# Mutating a minibinder against toluene-4-monooxygenase system protein D

A phenylalanine marks this site on toluene-4-monooxygenase system protein D. It sits on a strand just after two serines, with several arginines around the surrounding surface. Facing it is a helical minibinder of 94 residues.

Target sequence: MKNPVGPILRMGDEVEQVIAAIEDDNPDKEIEVVDRGAYVRVQGEDRVVLTEETLRRYLGSEFEIRSLETMMSSFAGRAITTSGAIVWERISARKAAAAGKGVRA

Starting binder: SKSKIEELQKKMEDIVSSLKAIGAEDAAYGLGFGLNFLIKQFKAGTPKKTLLQYAENDLENAEYFLKEPENKKTEKLLKQFIKVAKELIAELKQ

In silico complex, binder last:
């Protein structure tokens, strides 16, 4: 995997449900699960989405997306949180380095 | 020692604050998130062996950001974070 992105979850009873929700929200993407003991990296190439709607199907109708943050030890990539989803995506800074002075239009 | 670990964590927090101040929001948020988790675990009494794994993950994430830094200021701060993270890892191995 060239640009792995996604949540890094502390080990806990609900990890499998979160993994299943991620797989459901990214059906056309191979989701890799890397167990490191104290935490599990859950990652896909370039972009991974996870919605509150799907989390609620696995974790209960009252589950709130912000509660996911208490289950995460970290994450890979750039995290973008909206009211109903969190997205992890690759960092896109390479173009600035070519110019030697930041972003060029 | 606990005092040394706290000192190193504070240095890392200061670097994250500096990243935010220069507009490196992705690195500041990502490294800040992992570091905040590590600090909370340290305060909760989590064993050093487990803290070591969290610190190694923070280092790995910083190295990820260093592959394509936004600018030279960000690159310098990321290298400083990595240096301190390696010192923290060494301390946790004792």
């Amino acid at each position: 995997m060239k640009n792995p992105v996604g949540p890094i979850l502390r080990m806990g009873d609900e990890v499998e449900q979160v993994i299943a929700a991620i797989e459901d929200d990214n059906p056309d993407k191979e989701i890799e699960v890397v167990d490191r003991g104290a935490y599990v990296r859950v990652q896909g190439e370039d972009r991974v989405v996870l919605t509150e709607e799907t989390l609620r199907r696995y974790l209960g109708s009252e589950f709130e997306i912000r509660s996911l943050e208490t289950m995460m030890s970290s994450f890979a990539g750039r995290a973008i949180t909206t009211s109903g989803a969190i997205v992890w995506e690759r960092i896109s800074a390479r173009k600035a380095a070519a110019a030697g002075k930041g972003v060029r239009a | 020692s606990k005092s040394k670990i706290e000192e190193l964590q504070k240095k890392m927090e200061d670097i994250v604050s500096s990243l935010k101040a220069i507009g490196a929001e992705d690195a500041a948020y990502g490294l800040g998130f992992g570091l905040n988790f590590l600090i909370k675990q340290f305060k909760a009494g989590t064993p050093k062996k487990t803290l070591l794994q969290y610190a190694e993950n923070d280092l790995e994430n910083a190295e990820y950001f260093l592959k394509e830094p936004e600018n030279k200021k960000t690159e310098k701060l990321l290298k400083q974070f990595i240096k301190v993270a390696k010192e923290l890892i060494a301390e946790l191995k004792q």

The binder's second helix lays Tyr29 and Phe33 against that phenylalanine, target Phe75, and Phe37 against target Arg10 and Ser73. Its third helix supplies hydrogen bonds from Gln53, Asn57 and Asn61, and salt bridges from Glu60.

All structures and binding changes here are computed predictions, not experimental observations. Every mutation is in the binder, and each design is built from and compared with the baseline, the best design up to that point.

## Serine in place of Asp26, tyrosine in place of Gly34

With Ser26 and Tyr34 in place, predicted binding falls sharply. Binder Asp26 normally pairs with target Arg78, while Gly34 just brushes target Ser73 and Ser74. The mutant has no reliably modelled position on the target, so its contacts are unknown. A ring probably cannot fit where the glycine sits, though losing the aspartate may contribute.

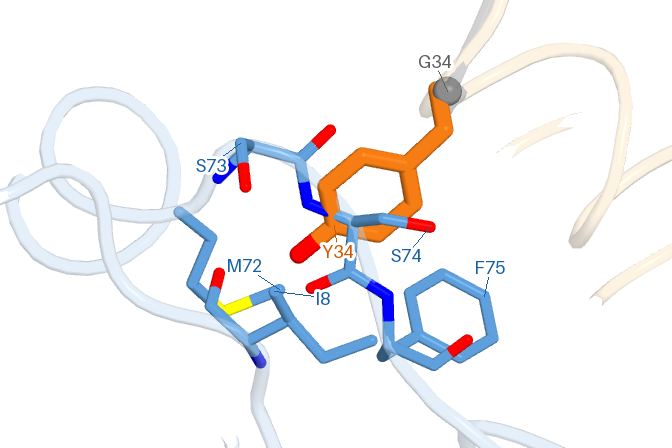
Tyrosine in place of Gly34, overlaid on the baseline's pose near target Ser73, Ser74 and Phe75, with the old residue gray, the new orange and the target blue. Only one of the repeated predictions is pictured each time, with dashes for its possible hydrogen bonds; the discussion ignores those that don't recur across predictions.

## Asparagine in place of Glu68, aspartate in place of Asn71

Asn68 and Asp71 make the binder engage its target about as well in the prediction, and the baseline stands. Neither loop position holds a lasting contact, before or after. Elsewhere, binder Tyr64 gains packing and a backbone hydrogen bond at target Pro4, while binder Asp26 loses its salt bridge.

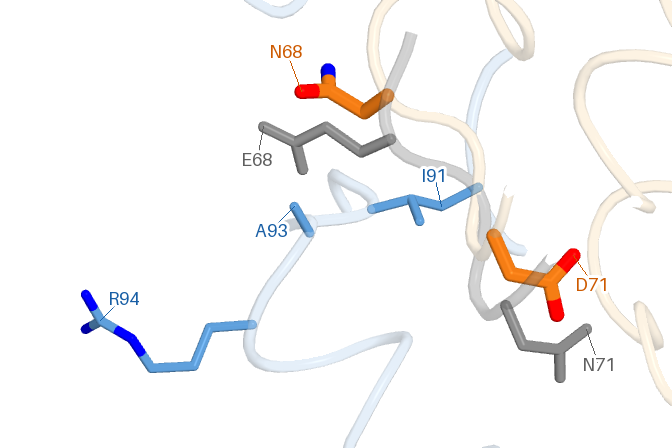
Asparagine in place of Glu68 and aspartate in place of Asn71, with target Ile91, Ala93 and Arg94.

## Tyrosine in place of Phe33, asparagine in place of Phe37

Should Tyr33 and Asn37 be adopted, the target is expected to be held about equally tightly, so neither is kept. Tyr33 still lies along target Met72 through Phe75, and trades packing against target Glu69 for a hydrogen bond to its backbone. Asn37 stays against target Ser73 and hydrogen-bonds to Arg10. The polar contacts may repay the lost packing.

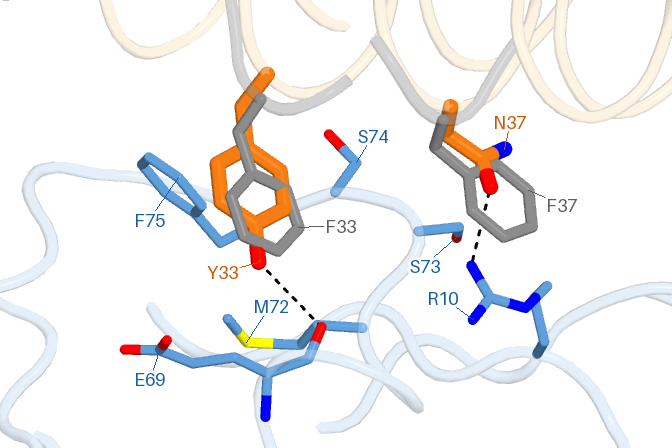
Tyrosine in place of Phe33 and asparagine in place of Phe37, with target Arg10, Glu69 and Met72 through Phe75.

## Glutamate in place of Tyr64

With Glu64 in place, predicted binding rises, and this becomes the baseline. The tyrosine rests on target Ile91, whereas the glutamate only grazes target Pro4, so the contacts do not explain the gain. A negative charge may simply suit this arginine-rich face.

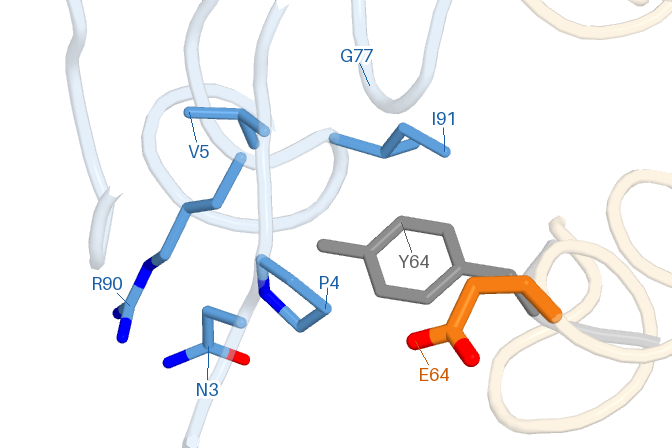
Glutamate in place of Tyr64, with target Pro4, Arg90 and Ile91.

## Serine in place of Phe37, lysine in place of Glu60

Ser37 and Lys60 make the design bind far worse in the model, and both are dropped. Serine hydrogen-bonds to the backbone of target Ser73 but gives up the ring's packing against Arg10. Lysine replaces salt bridges to target Arg36 and Arg41 with a positive charge beside Arg41. Lost packing and repulsion are both plausible causes.

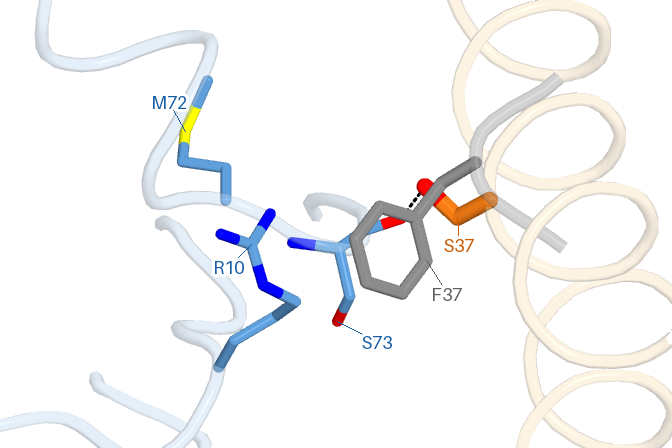
Serine in place of Phe37, with target Arg10, Met72 and Ser73.

## Tyrosine in place of Phe37, methionine in place of Gln41

Should the binder take Tyr37 and Met41, its predicted hold weakens, so the baseline stays. Tyrosine meets target Arg10 and Ser73 as phenylalanine does, while methionine loses the glutamine's faint touch on Arg10. Binder Asn57 also leaves target Ile8, and binder Glu60 loses its bridge to target Arg36. Neither mutation can be blamed alone.

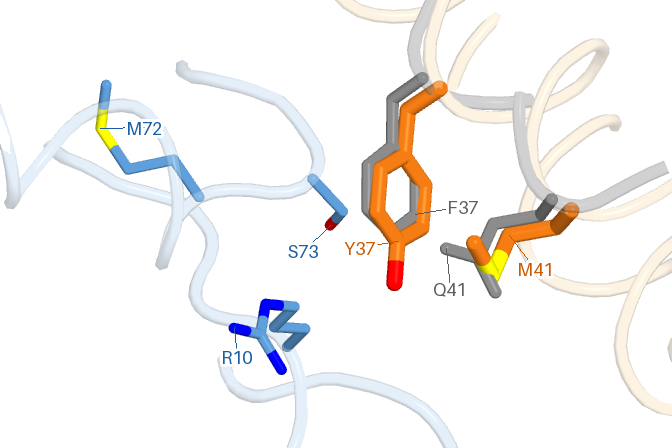
Tyrosine in place of Phe37 and methionine in place of Gln41, with target Arg10, Met72 and Ser73.

## Aspartate in place of Glu64

With Asp64 in place, computed binding stays about level, and glutamate is retained. A glancing contact with target Pro4 gives way to one with target Arg41. The two acids faring alike suggests that charge matters more here than reach.

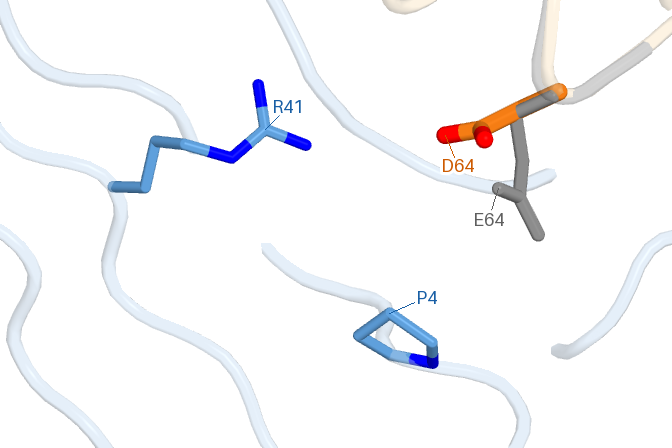
Aspartate in place of Glu64, with target Pro4 and Arg41.

## Lysine in place of Tyr29, tyrosine in place of Phe65

Lys29 and Tyr65 make for a better predicted binder, and both join Glu64 in the baseline. Lysine only skims target Phe75, where the old ring packs. Tyr65 preserves the contact with target Ile91 and adds packing and a backbone hydrogen bond at target Gly77. Its hydroxyl is an appealing explanation, but the lysine's share is unknown.

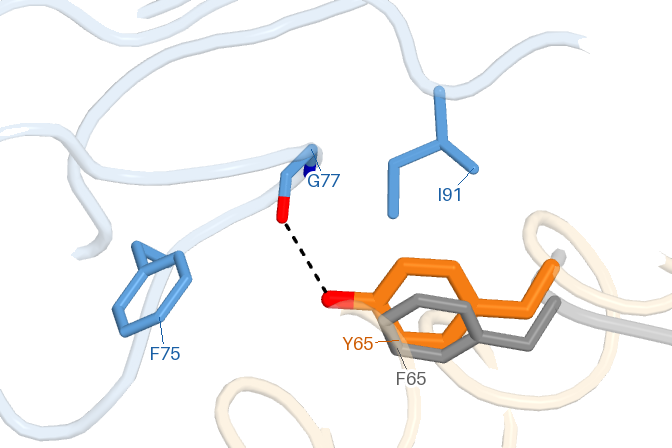
Tyrosine in place of Phe65, with target Phe75, Gly77 and Ile91.

## Isoleucine in place of Phe37

Should Ile37 be adopted, the target is predicted to be held far more weakly, so phenylalanine stays. The mutant yields no trustworthy arrangement of the complex. Since this mutation comes alone, hydrophobicity seems insufficient here: a short, branched side chain probably cannot cover target Arg10 and Ser73 as the flat ring does.

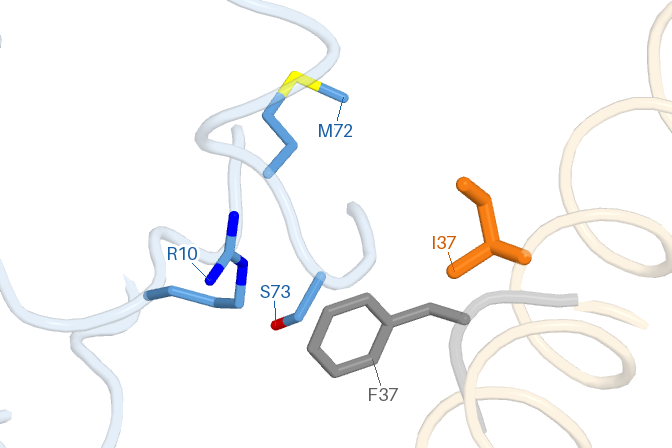
Isoleucine in place of Phe37, with target Arg10, Met72 and Ser73.

## Alanine in place of Gln53, leucine in place of Glu68

With Ala53 and Leu68 in place, modelled binding drops steeply, and the pair is discarded. Gln53 hydrogen-bonds to the backbone of target Arg36 and Ala38 and lies against Ala38 and Tyr39; alanine scarcely reaches Tyr39. Leucine forfeits a salt bridge that Glu68 makes to target Arg90 in this baseline. Either polar loss could matter.

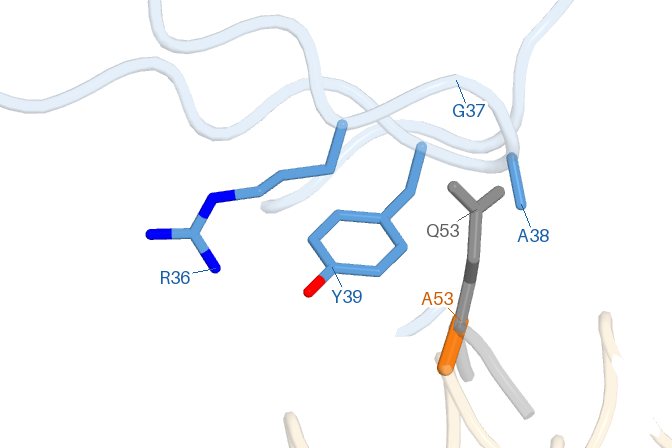
Alanine in place of Gln53, with target Arg36 through Tyr39.

## Serine in place of Thr50, valine in place of Tyr54

Ser50 and Val54 make the design bind worse in the prediction and are left behind. Position 50 is marginal to the interface either way. Valine keeps the tyrosine's contact with target Tyr39 but misses Ala38. Among other shifts, binder Asn57 loses its packing against target Tyr39 and its hydrogen bond to target Ser74, so the smaller side chains may let the helix settle differently.

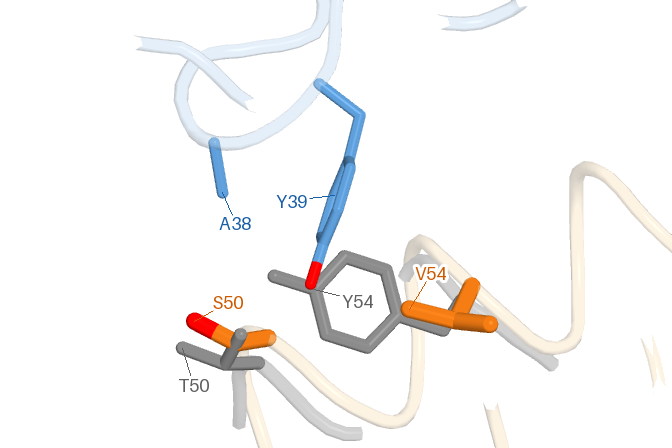
Valine in place of Tyr54 and serine in place of Thr50, with target Ala38 and Tyr39.

## Serine in place of Lys2, arginine in place of Lys11

Should Ser2 and Arg11 be adopted, the expected hold is much the same, and the baseline is unchanged. Both sit on the first helix and make no persistent target contact in either form, which probably explains the indifference.

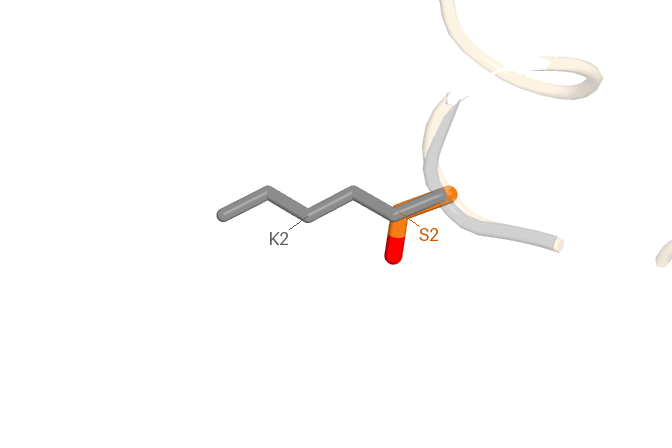
Serine in place of Lys2, with no target residue near enough to draw.

## Histidine in place of Gly34

With His34 in place, predicted binding falls a long way, so glycine remains. Histidine presses against target Ser74, which glycine hardly touches, yet the added contact does not help. As with tyrosine here, the likely trouble is bulk where the helix must lie close to the target's strand.

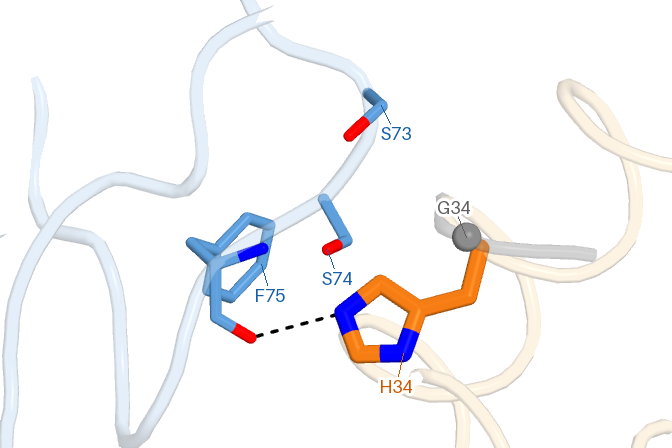
Histidine in place of Gly34, with target Ser73, Ser74 and Phe75.

## Leucine in place of Asp26, phenylalanine in place of Asn57

Leu26 and Phe57 make the computed binding much worse, and neither is kept. Leucine still touches target Arg78 but loses the salt bridge and the contact with target Ile91. Phenylalanine packs broadly, yet cannot make the asparagine's hydrogen bonds to target Arg41 and Ser74. Binder Glu60 and Asn61 also lose polar links, to target Arg36 and Arg41 respectively. The ring may disrupt a whole network, though leucine could share the blame.

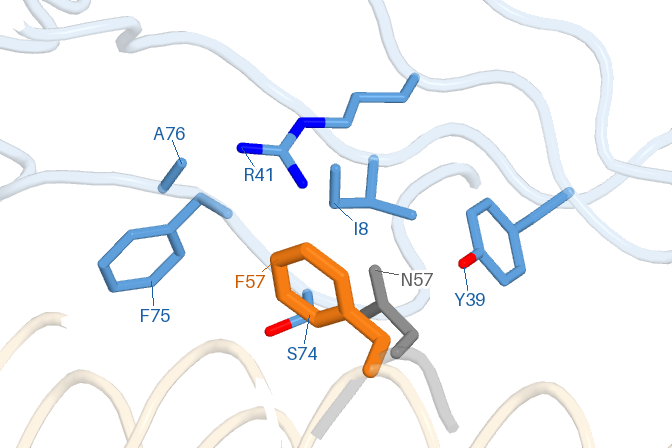
Phenylalanine in place of Asn57, with target Ile8, Tyr39, Arg41, Ser74 and Phe75.

## Phenylalanine in place of Gly30

Should Phe30 be adopted, the target is expected to be held much more weakly, so the baseline stands. Glycine only brushes target Phe75, while the ring covers Phe75, Ala76 and Gly77. However, binder Tyr65 loses both its hydrogen bond and its packing at target Gly77. The rigid ring may crowd that corner.

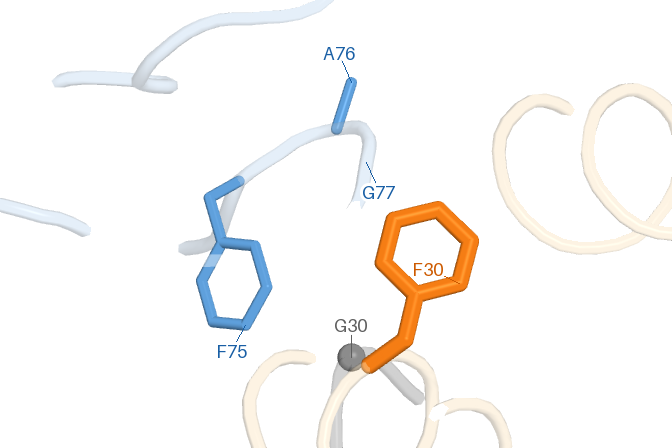
Phenylalanine in place of Gly30, with target Phe75, Ala76 and Gly77.

## Glutamine in place of Glu60, tryptophan in place of Tyr65

With Gln60 and Trp65 in place, predicted binding holds roughly level, and neither is carried forward. Glutamine stays against target Arg41 without the salt bridges, and tryptophan keeps target Ile91 but leaves Gly77. Binder Lys29 gains a hydrogen bond to the backbone of target Ala79, though the contacts do not fully explain why the losses cost so little.

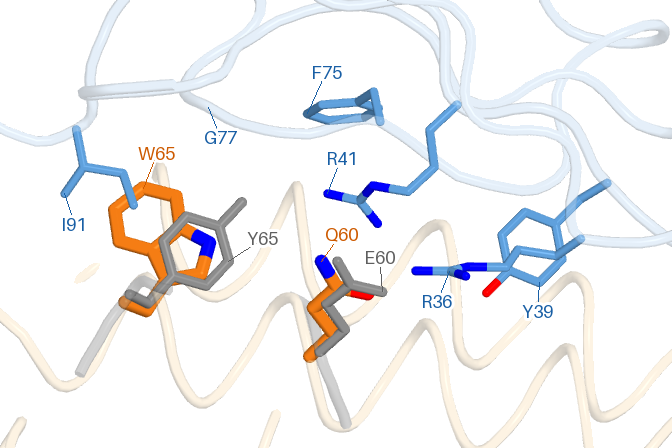
Tryptophan in place of Tyr65 and glutamine in place of Glu60, with target Arg36, Arg41, Gly77 and Ile91.

## Valine in place of Ala27, methionine in place of Gly30

Val27 and Met30 make the design bind better in the model, and both enter the baseline. Valine rests on target Ile91, which alanine only grazes. Methionine covers target Phe75, Ala76 and Gly77, while binder Tyr65 loses its packing against Gly77. Phenylalanine at position 30 reaches the same residues, so methionine's flexibility may be the difference, but its effect cannot be separated from the valine's.

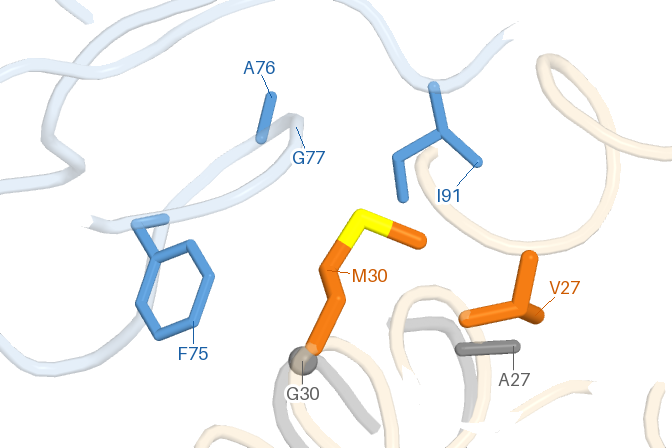
Methionine in place of Gly30 and valine in place of Ala27, with target Phe75, Ala76, Gly77 and Ile91.

## The final design and what the target wants

The best design carries Val27, Lys29, Met30, Glu64 and Tyr65. It is predicted to bind far better than the start, with a confidently modelled interface.

Final binder: SKSKIEELQKKMEDIVSSLKAIGAEDVAKMLGFGLNFLIKQFKAGTPKKTLLQYAENDLENAEEYLKEPENKKTEKLLKQFIKVAKELIAELKQ

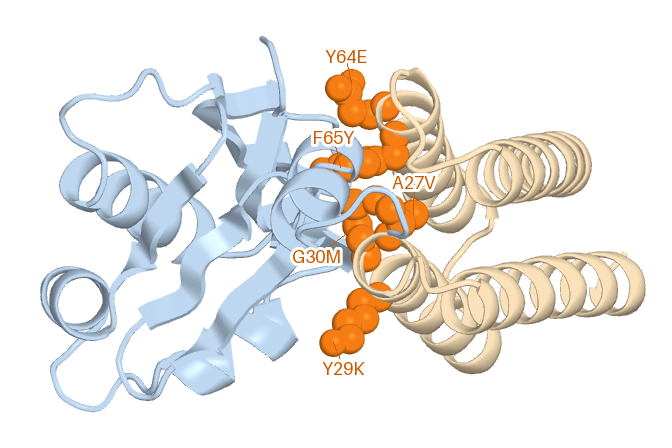
The final complex, with the target pale blue, the binder pale orange and side chains that differ from the start as orange spheres.

On the binder's second helix, the predictions favor closely fitted packing: valine at 27 against target Ile91, together with flexible methionine at 30 over target Phe75 through Gly77, and an aromatic ring at 33 along target Met72 through Phe75. Glycine is favored at 34, and phenylalanine at 37 against target Arg10 and Ser73, although asparagine there is tolerated alongside Tyr33. Binder Asp26 pairs with target Arg78, but its value is never isolated.

On the third helix, they favor polar partners: Gln53 for the backbone of target Arg36 and Ala38, and Asn57 and Asn61 for target Arg41 and Ser74. Aromatic residues flank these, Tyr54 on target Ala38 and Tyr39, and Tyr65 on target Ile91. An acid suits binder position 64, and glutamate suits 60, where glutamine also passes in company with Trp65.

The predictions argue against rings at binder positions 30 and 34 and isoleucine at 37. Paired mutations also caution, less certainly, against a positive charge at 60, a ring at 57 and shortened side chains at 53 or 54. Added contact appears to pay only when the side chain's shape and chemistry fit the surface beneath it.